A nanobody against a DUF4387 domain-containing protein

The starting design is a 126-residue nanobody: EVQLVESGGGLVQPGGSLRLSCAASGRTISTYIMAWYRQAPGKGRELVAGISVGGYTDYADSVKGRFTISRDNAKNTLYLQMNSLRPEDTAVYYCAAISIEAVLRGEPPGGEFQYWGQGTLVTVSS

It sits against a DUF4387 domain-containing protein from Pseudomonadota: MSTLGEVASHIRSKNAGPFWLTIDVFLPDAASFEKVCAQLSTDEVARRLGAAPASVRRFEIADLAVIKFSLPRPAVQGSVADRDMHGASFALLIGDIELEAG

Numbering is sequential along each chain, with no antibody scheme applied. All structures and binding effects here are computed and would need confirming by experiment.

The binder's Ile33, Leu47 and Tyr56 gather around Leu92 on a target helix. In CDR2, Ser52 and the backbones of Val53 and Gly54 hydrogen-bond to target Asp96. CDR3 lays Val103 and Leu104 against target Arg47 and Arg48 on another helix, while the framework meets the target loop from Arg83 to His86.

If you make p.Tyr56Asn in this binder, predicted binding falls sharply. The CDR2 tyrosine rests against target Gly5, Ile11 and Leu92 and hydrogen-bonds to the Ile11 backbone. With asparagine, the binder cannot be placed reliably, suggesting that a small polar group cannot replace the ring.

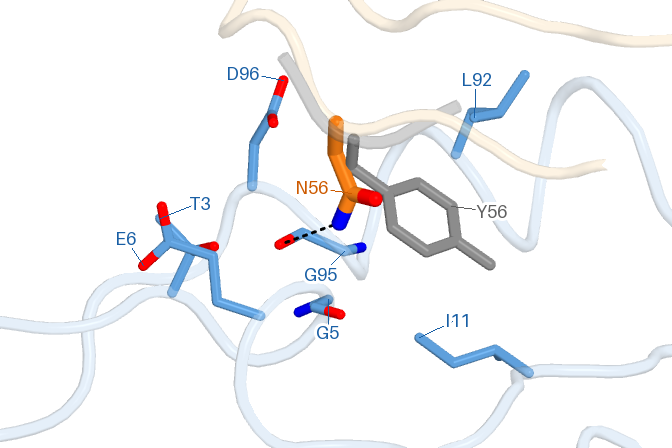
The p.Tyr56Asn site, with the old side chain gray, the new one orange, and target residues including Gly5, Ile11 and Leu92 blue. These views use one predicted model apiece and draw its polar contacts as dashes; some don't hold up in repeat predictions, and the text doesn't count them.

The p.Asp58Thr/p.Ile100Met variant's predicted affinity rises above the running best. In CDR2, Thr58 leans on target Leu92, which aspartate only grazed, and in CDR3, Met100 reaches target Asp96. Binder Leu47 and Tyr56 lose their Leu92 contacts. Removing a charge beside a nonpolar patch may help, but neither mutation can be credited alone. Both carry forward.

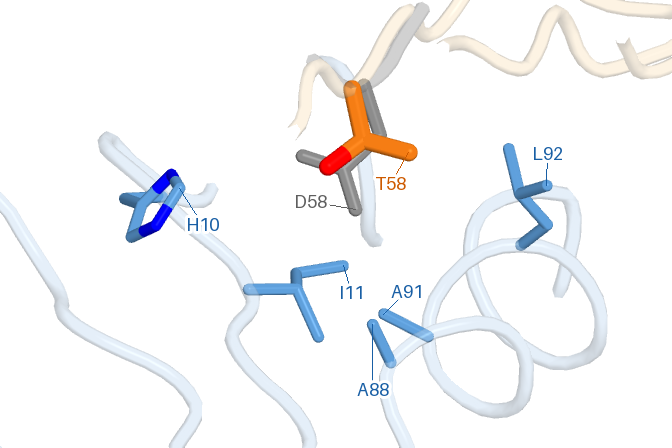
The p.Asp58Thr site, with target His10, Ile11, Ala88, Ala91 and Leu92.

Under p.Val103Leu, modelled affinity goes down. Either CDR3 side chain contacts target Arg48. Binder Leu104 gains contact with that arginine while Ile33 loses target Leu93, so the longer residue may disturb the surrounding fit.

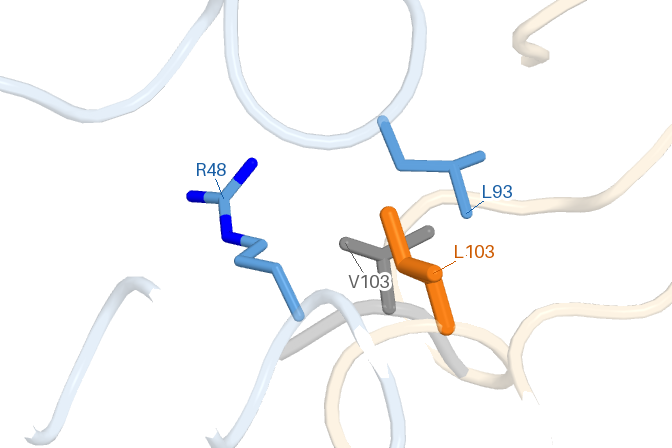
The p.Val103Leu site, with target Arg48 and Leu93.

The prediction is that p.Gly50Tyr/p.Pro109Leu greatly weakens binding. Originally, binder Gly50 in CDR2 skims target Leu92, and Pro109 in CDR3 skims the target's own Gly50. The variant has no dependable binding position. The tyrosine may lack room, or the loop may need its proline.

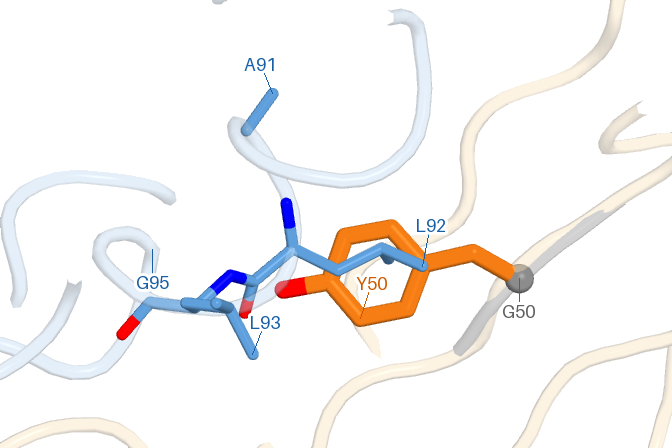
The p.Gly50Tyr change laid onto the earlier pose, with target Ala91, Leu92, Leu93 and Gly95.

If p.Thr58Met/p.Val103Asp is introduced, binding is expected to weaken severely. These mutations replace residues touching target Leu92 and Arg48, respectively, and no convincing complex emerges. Aspartate might seem a natural partner for arginine, but its effect cannot be separated from the methionine's.

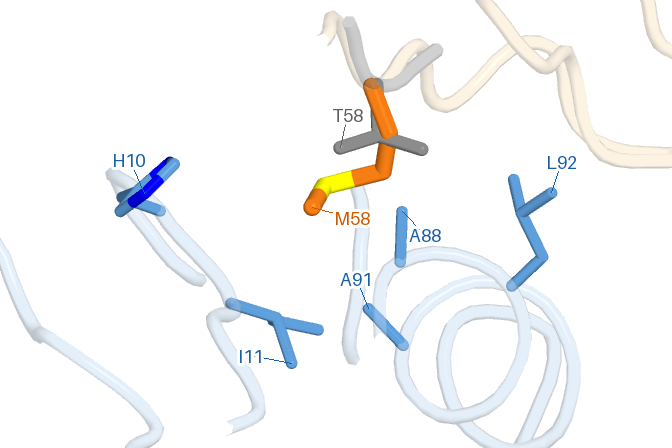
The p.Thr58Met site, with target His10, Ile11, Ala88, Ala91 and Leu92.

Swapped into the running best, p.Tyr56Trp boosts predicted binding. Tryptophan gives up the hydrogen bond to target Ile11 but still covers Gly5 and Ile11, and adds Ala91 and Leu92. A broad ring apparently matters more on this nonpolar patch than the hydroxyl does. The mutation is kept.

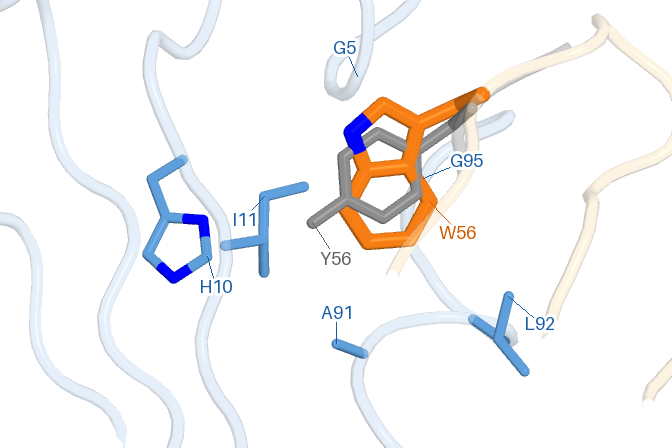
The p.Tyr56Trp site, with target Gly5, Ile11, Ala91 and Leu92.

If you make p.Gly106Tyr, computed binding drops steeply. The CDR3 glycine lies at the fringe of target Arg47 and Gly50, and tyrosine finds no lasting partner. In the framework, Arg45 and Glu46 lose their packing against target Arg83 and Met85.

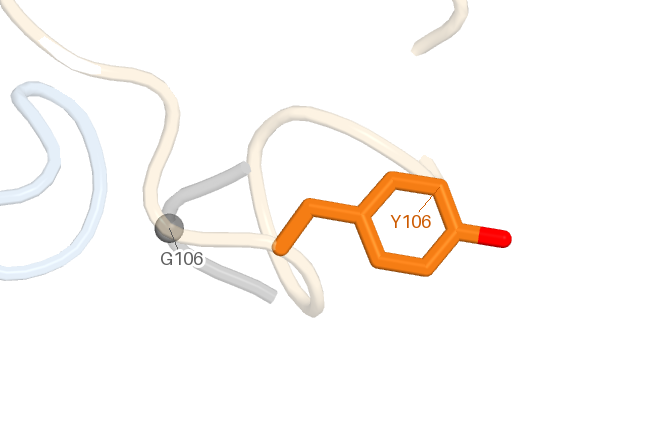
The p.Gly106Tyr site, with the old binder laid onto the new pose and no target residue near enough to draw.

With Trp56 now present, the p.Val103Leu variant's predicted affinity sinks below the running best. Leucine touches target Leu93 as well as Arg48, and binder Leu104 gains contact with Arg48. These added contacts do not explain the decline.

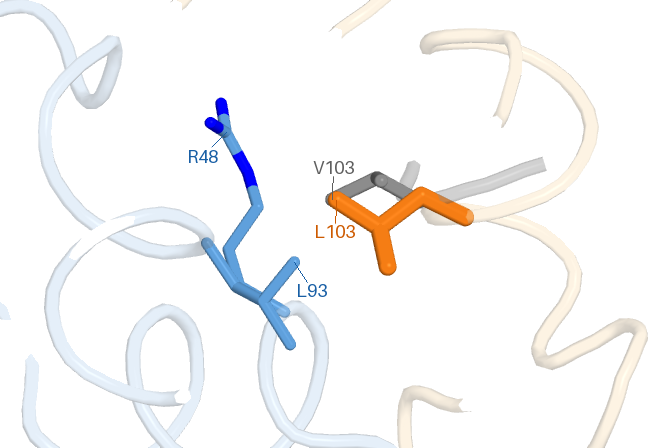
The p.Val103Leu site, with target Arg48 and Leu93.

Under p.Leu104Tyr/p.Arg105Tyr, modelled affinity goes down. In CDR3, Tyr104 preserves leucine's packing and backbone hydrogen bond with target Arg47, and position 105 stays peripheral. Binder Val103 even gains target Leu93, so the contacts leave the loss unexplained.

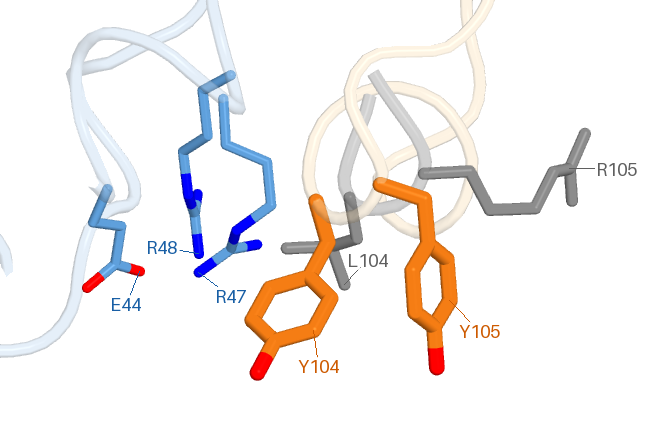
The p.Leu104Tyr/p.Arg105Tyr sites, with target Glu44, Arg47 and Arg48.

The expectation is that p.Ile33Gly/p.Val53Arg weakens binding substantially. Glycine in CDR1 removes the side chain covering target Leu92 and Leu93. Arg53 loses valine's backbone hydrogen bond to target Asp96 and brings a like charge near target Arg48. The binder shifts, drawing CDR3 onto Leu93 and breaking framework hydrogen bonds to target Ser89 and Met85. Either mutation could be responsible.

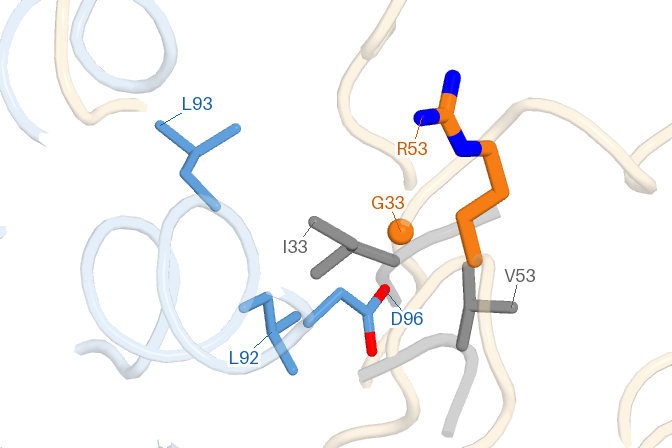
The p.Ile33Gly/p.Val53Arg sites, with target Leu92, Leu93 and Asp96.

If p.Gly110Ala is introduced, binding is predicted to weaken. The added CDR3 methyl meets target Leu49, Pro74 and Phe90, which glycine only brushed. Binder Val103 and Gly111 also gain contacts, but Ile33, Tyr37 and Arg45 lose theirs with target Leu93, Ser89 and Arg83, respectively. Filling this space may unsettle the wider interface.

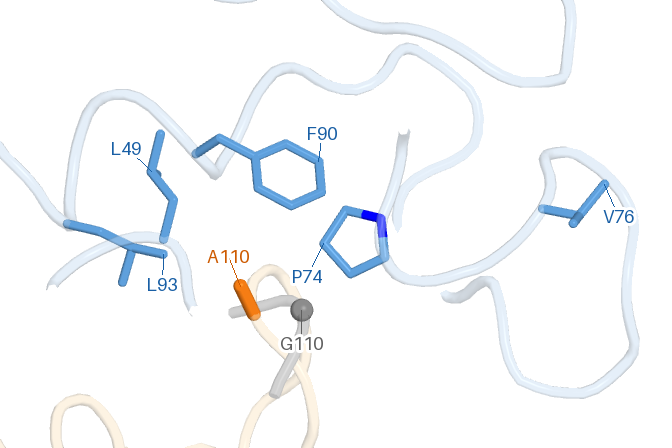
The p.Gly110Ala site, with target Leu49, Pro74 and Phe90.

Swapped into the running best, p.Ser52Leu badly impairs modelled binding. Leucine lacks the hydroxyl that bonds to target Asp96, and the binder's placement becomes uncertain. Both lost polarity and added bulk could contribute.

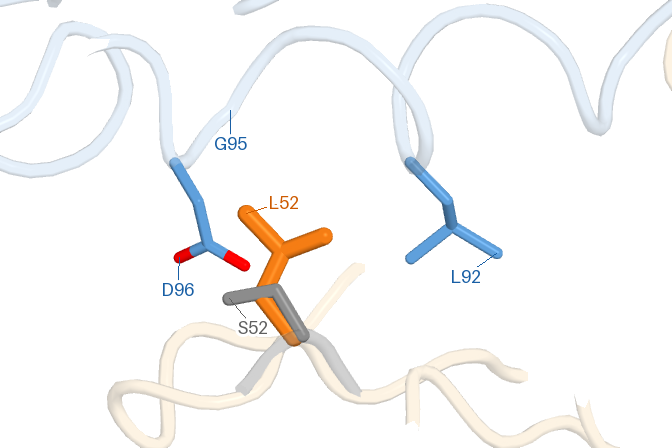
The p.Ser52Leu change laid onto the earlier pose, with target Leu92, Gly95 and Asp96.

If you make p.Gly106Gln, predicted binding goes down. Glutamine hydrogen-bonds to the backbone of target Arg47 and rests on target Gly50, both of which glycine hardly reached. A cost to loop shape may outweigh these gains.

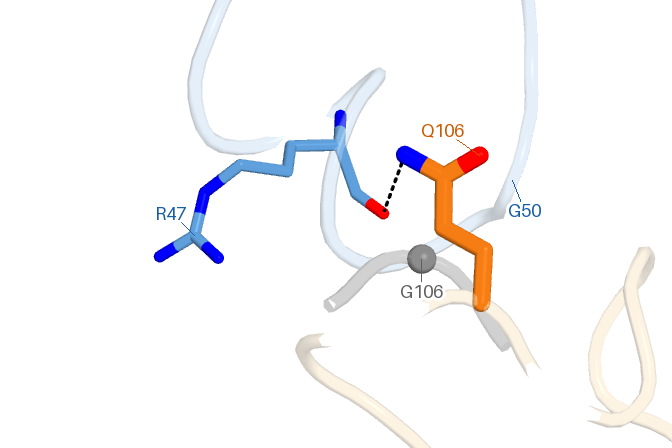
The p.Gly106Gln site, with target Arg47 and Gly50.

The p.Leu104Trp variant's computed affinity sinks far below the running best. Tryptophan retains leucine's contacts with target Arg47, while binder Val103 gains target Leu93 and Arg45 loses its packing against target Arg83. The bulky ring may alter how the binder sits, though the contacts hardly explain so large a drop.

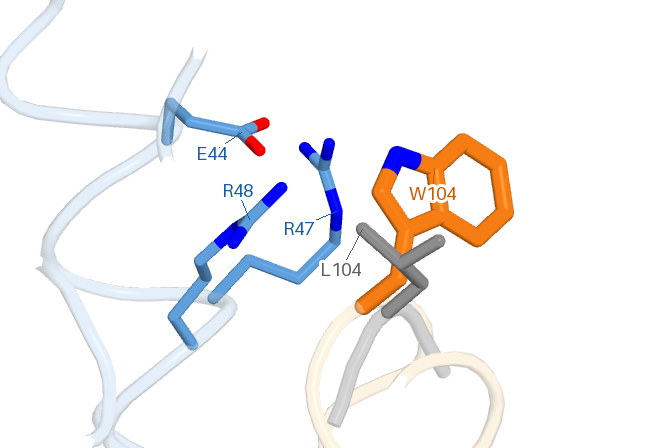
The p.Leu104Trp site, with target Glu44, Arg47 and Arg48.

Under p.Ser52Thr, predicted affinity goes up. Threonine keeps the hydrogen bond to target Asp96 and also nestles against Leu92 and Asp96. Its extra methyl seems to fill a small gap without sacrificing the hydroxyl. The mutation joins the running best.

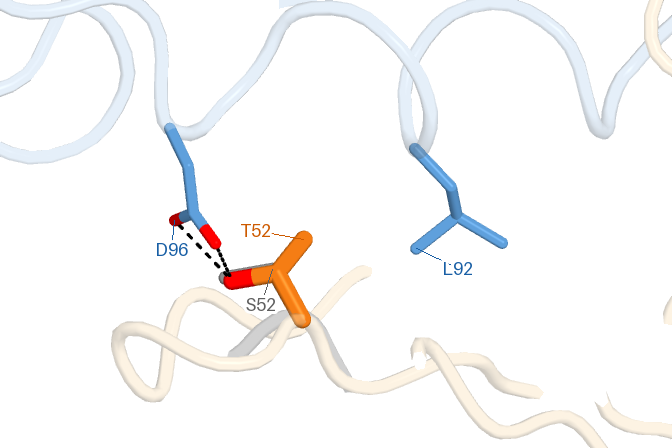
The p.Ser52Thr site, with target Leu92 and Asp96.

The prediction is that p.Thr52Arg weakens binding drastically. Arginine could in principle pair with target Asp96, but threonine's close fit there gives way to a complex with no reliable arrangement. The site probably has no room for a long side chain.

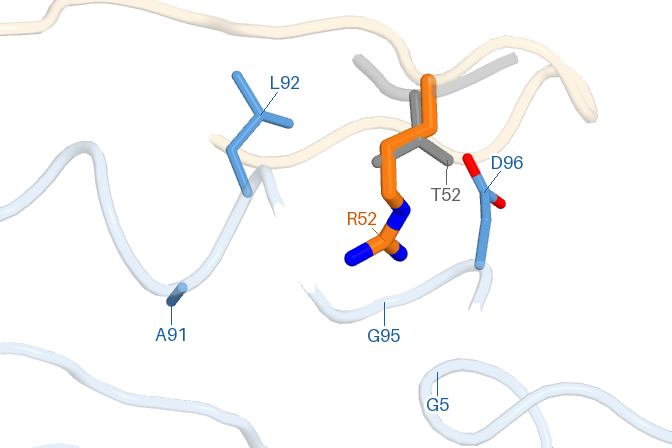
The p.Thr52Arg site, with target Leu92, Gly95 and Asp96.

If p.Gly106Asn is introduced, binding is expected to weaken. Asparagine makes firmer contact with target Gly50, but binder Leu104 and Gly110 lose backbone hydrogen bonds to target Arg47 and Leu49, and Met100 leaves target Asp96. This suggests a change in how CDR3 lies.

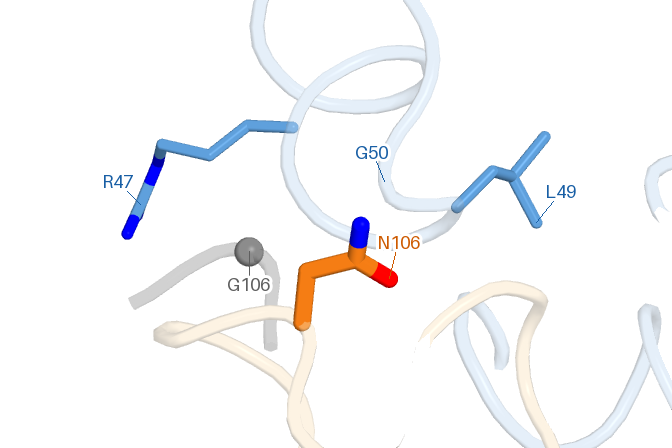
The p.Gly106Asn site, with target Arg47, Leu49 and Gly50.

Swapped into the running best, p.Gly106Ala impairs predicted binding. Like glycine, alanine only skirts target Arg47 and Gly50, while binder Leu104 gains packing against Arg47. That even a methyl is costly suggests the loop relies on glycine's backbone freedom.

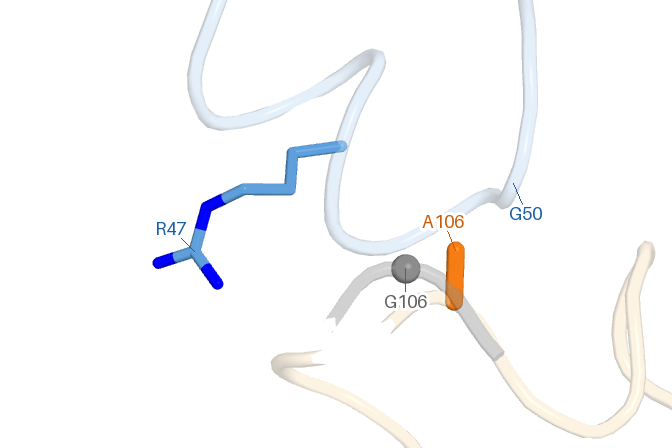
The p.Gly106Ala site, with target Arg47 and Gly50.

The best design overall carries p.Ser52Thr/p.Tyr56Trp/p.Asp58Thr/p.Ile100Met and is predicted to bind far better than the start, with a confidently modelled interface. Its sequence is: EVQLVESGGGLVQPGGSLRLSCAASGRTISTYIMAWYRQAPGKGRELVAGITVGGWTTYADSVKGRFTISRDNAKNTLYLQMNSLRPEDTAVYYCAAISMEAVLRGEPPGGEFQYWGQGTLVTVSS

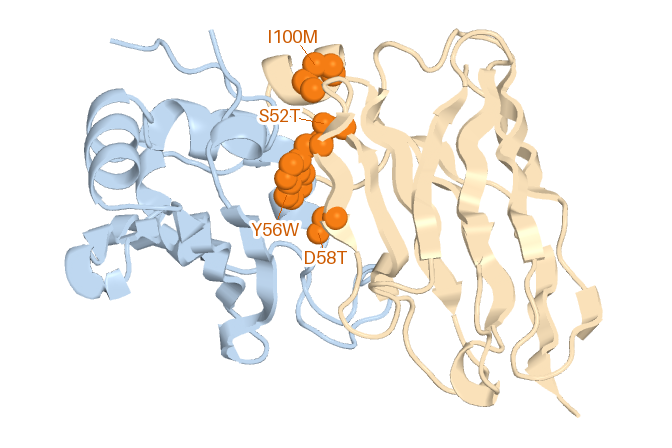
The final complex, with the target pale blue, the binder pale orange and side chains that differ from the start as orange spheres.

The predictions favor a binder that covers the nonpolar surface around target Leu92 while hydrogen-bonding to Asp96. In CDR2, that means a broad aromatic at 56, best as tryptophan, and a small hydroxyl-bearing residue at 52, best as threonine, alongside the backbone bonds from 53 and 54. Binder Ile33 and Leu47 complete the hydrophobic cover, and Thr58 and Met100 are supported only as a pair.

Framework Tyr37, Arg45, Glu46 and Trp116 hold the target stretch from Arg83 to Ser89, and CDR3 Glu112 forms a salt bridge with Arg83, though these positions are untested. Along target Arg47 to Gly50, CDR3 works largely through backbone hydrogen bonds from 104, 110 and 111, and the predictions favor keeping Val103, Leu104, Gly106 and Gly110. They argue against long side chains at 52, a small polar residue at 56, aromatics at 104 and replacing either glycine, even when the replacement adds contacts.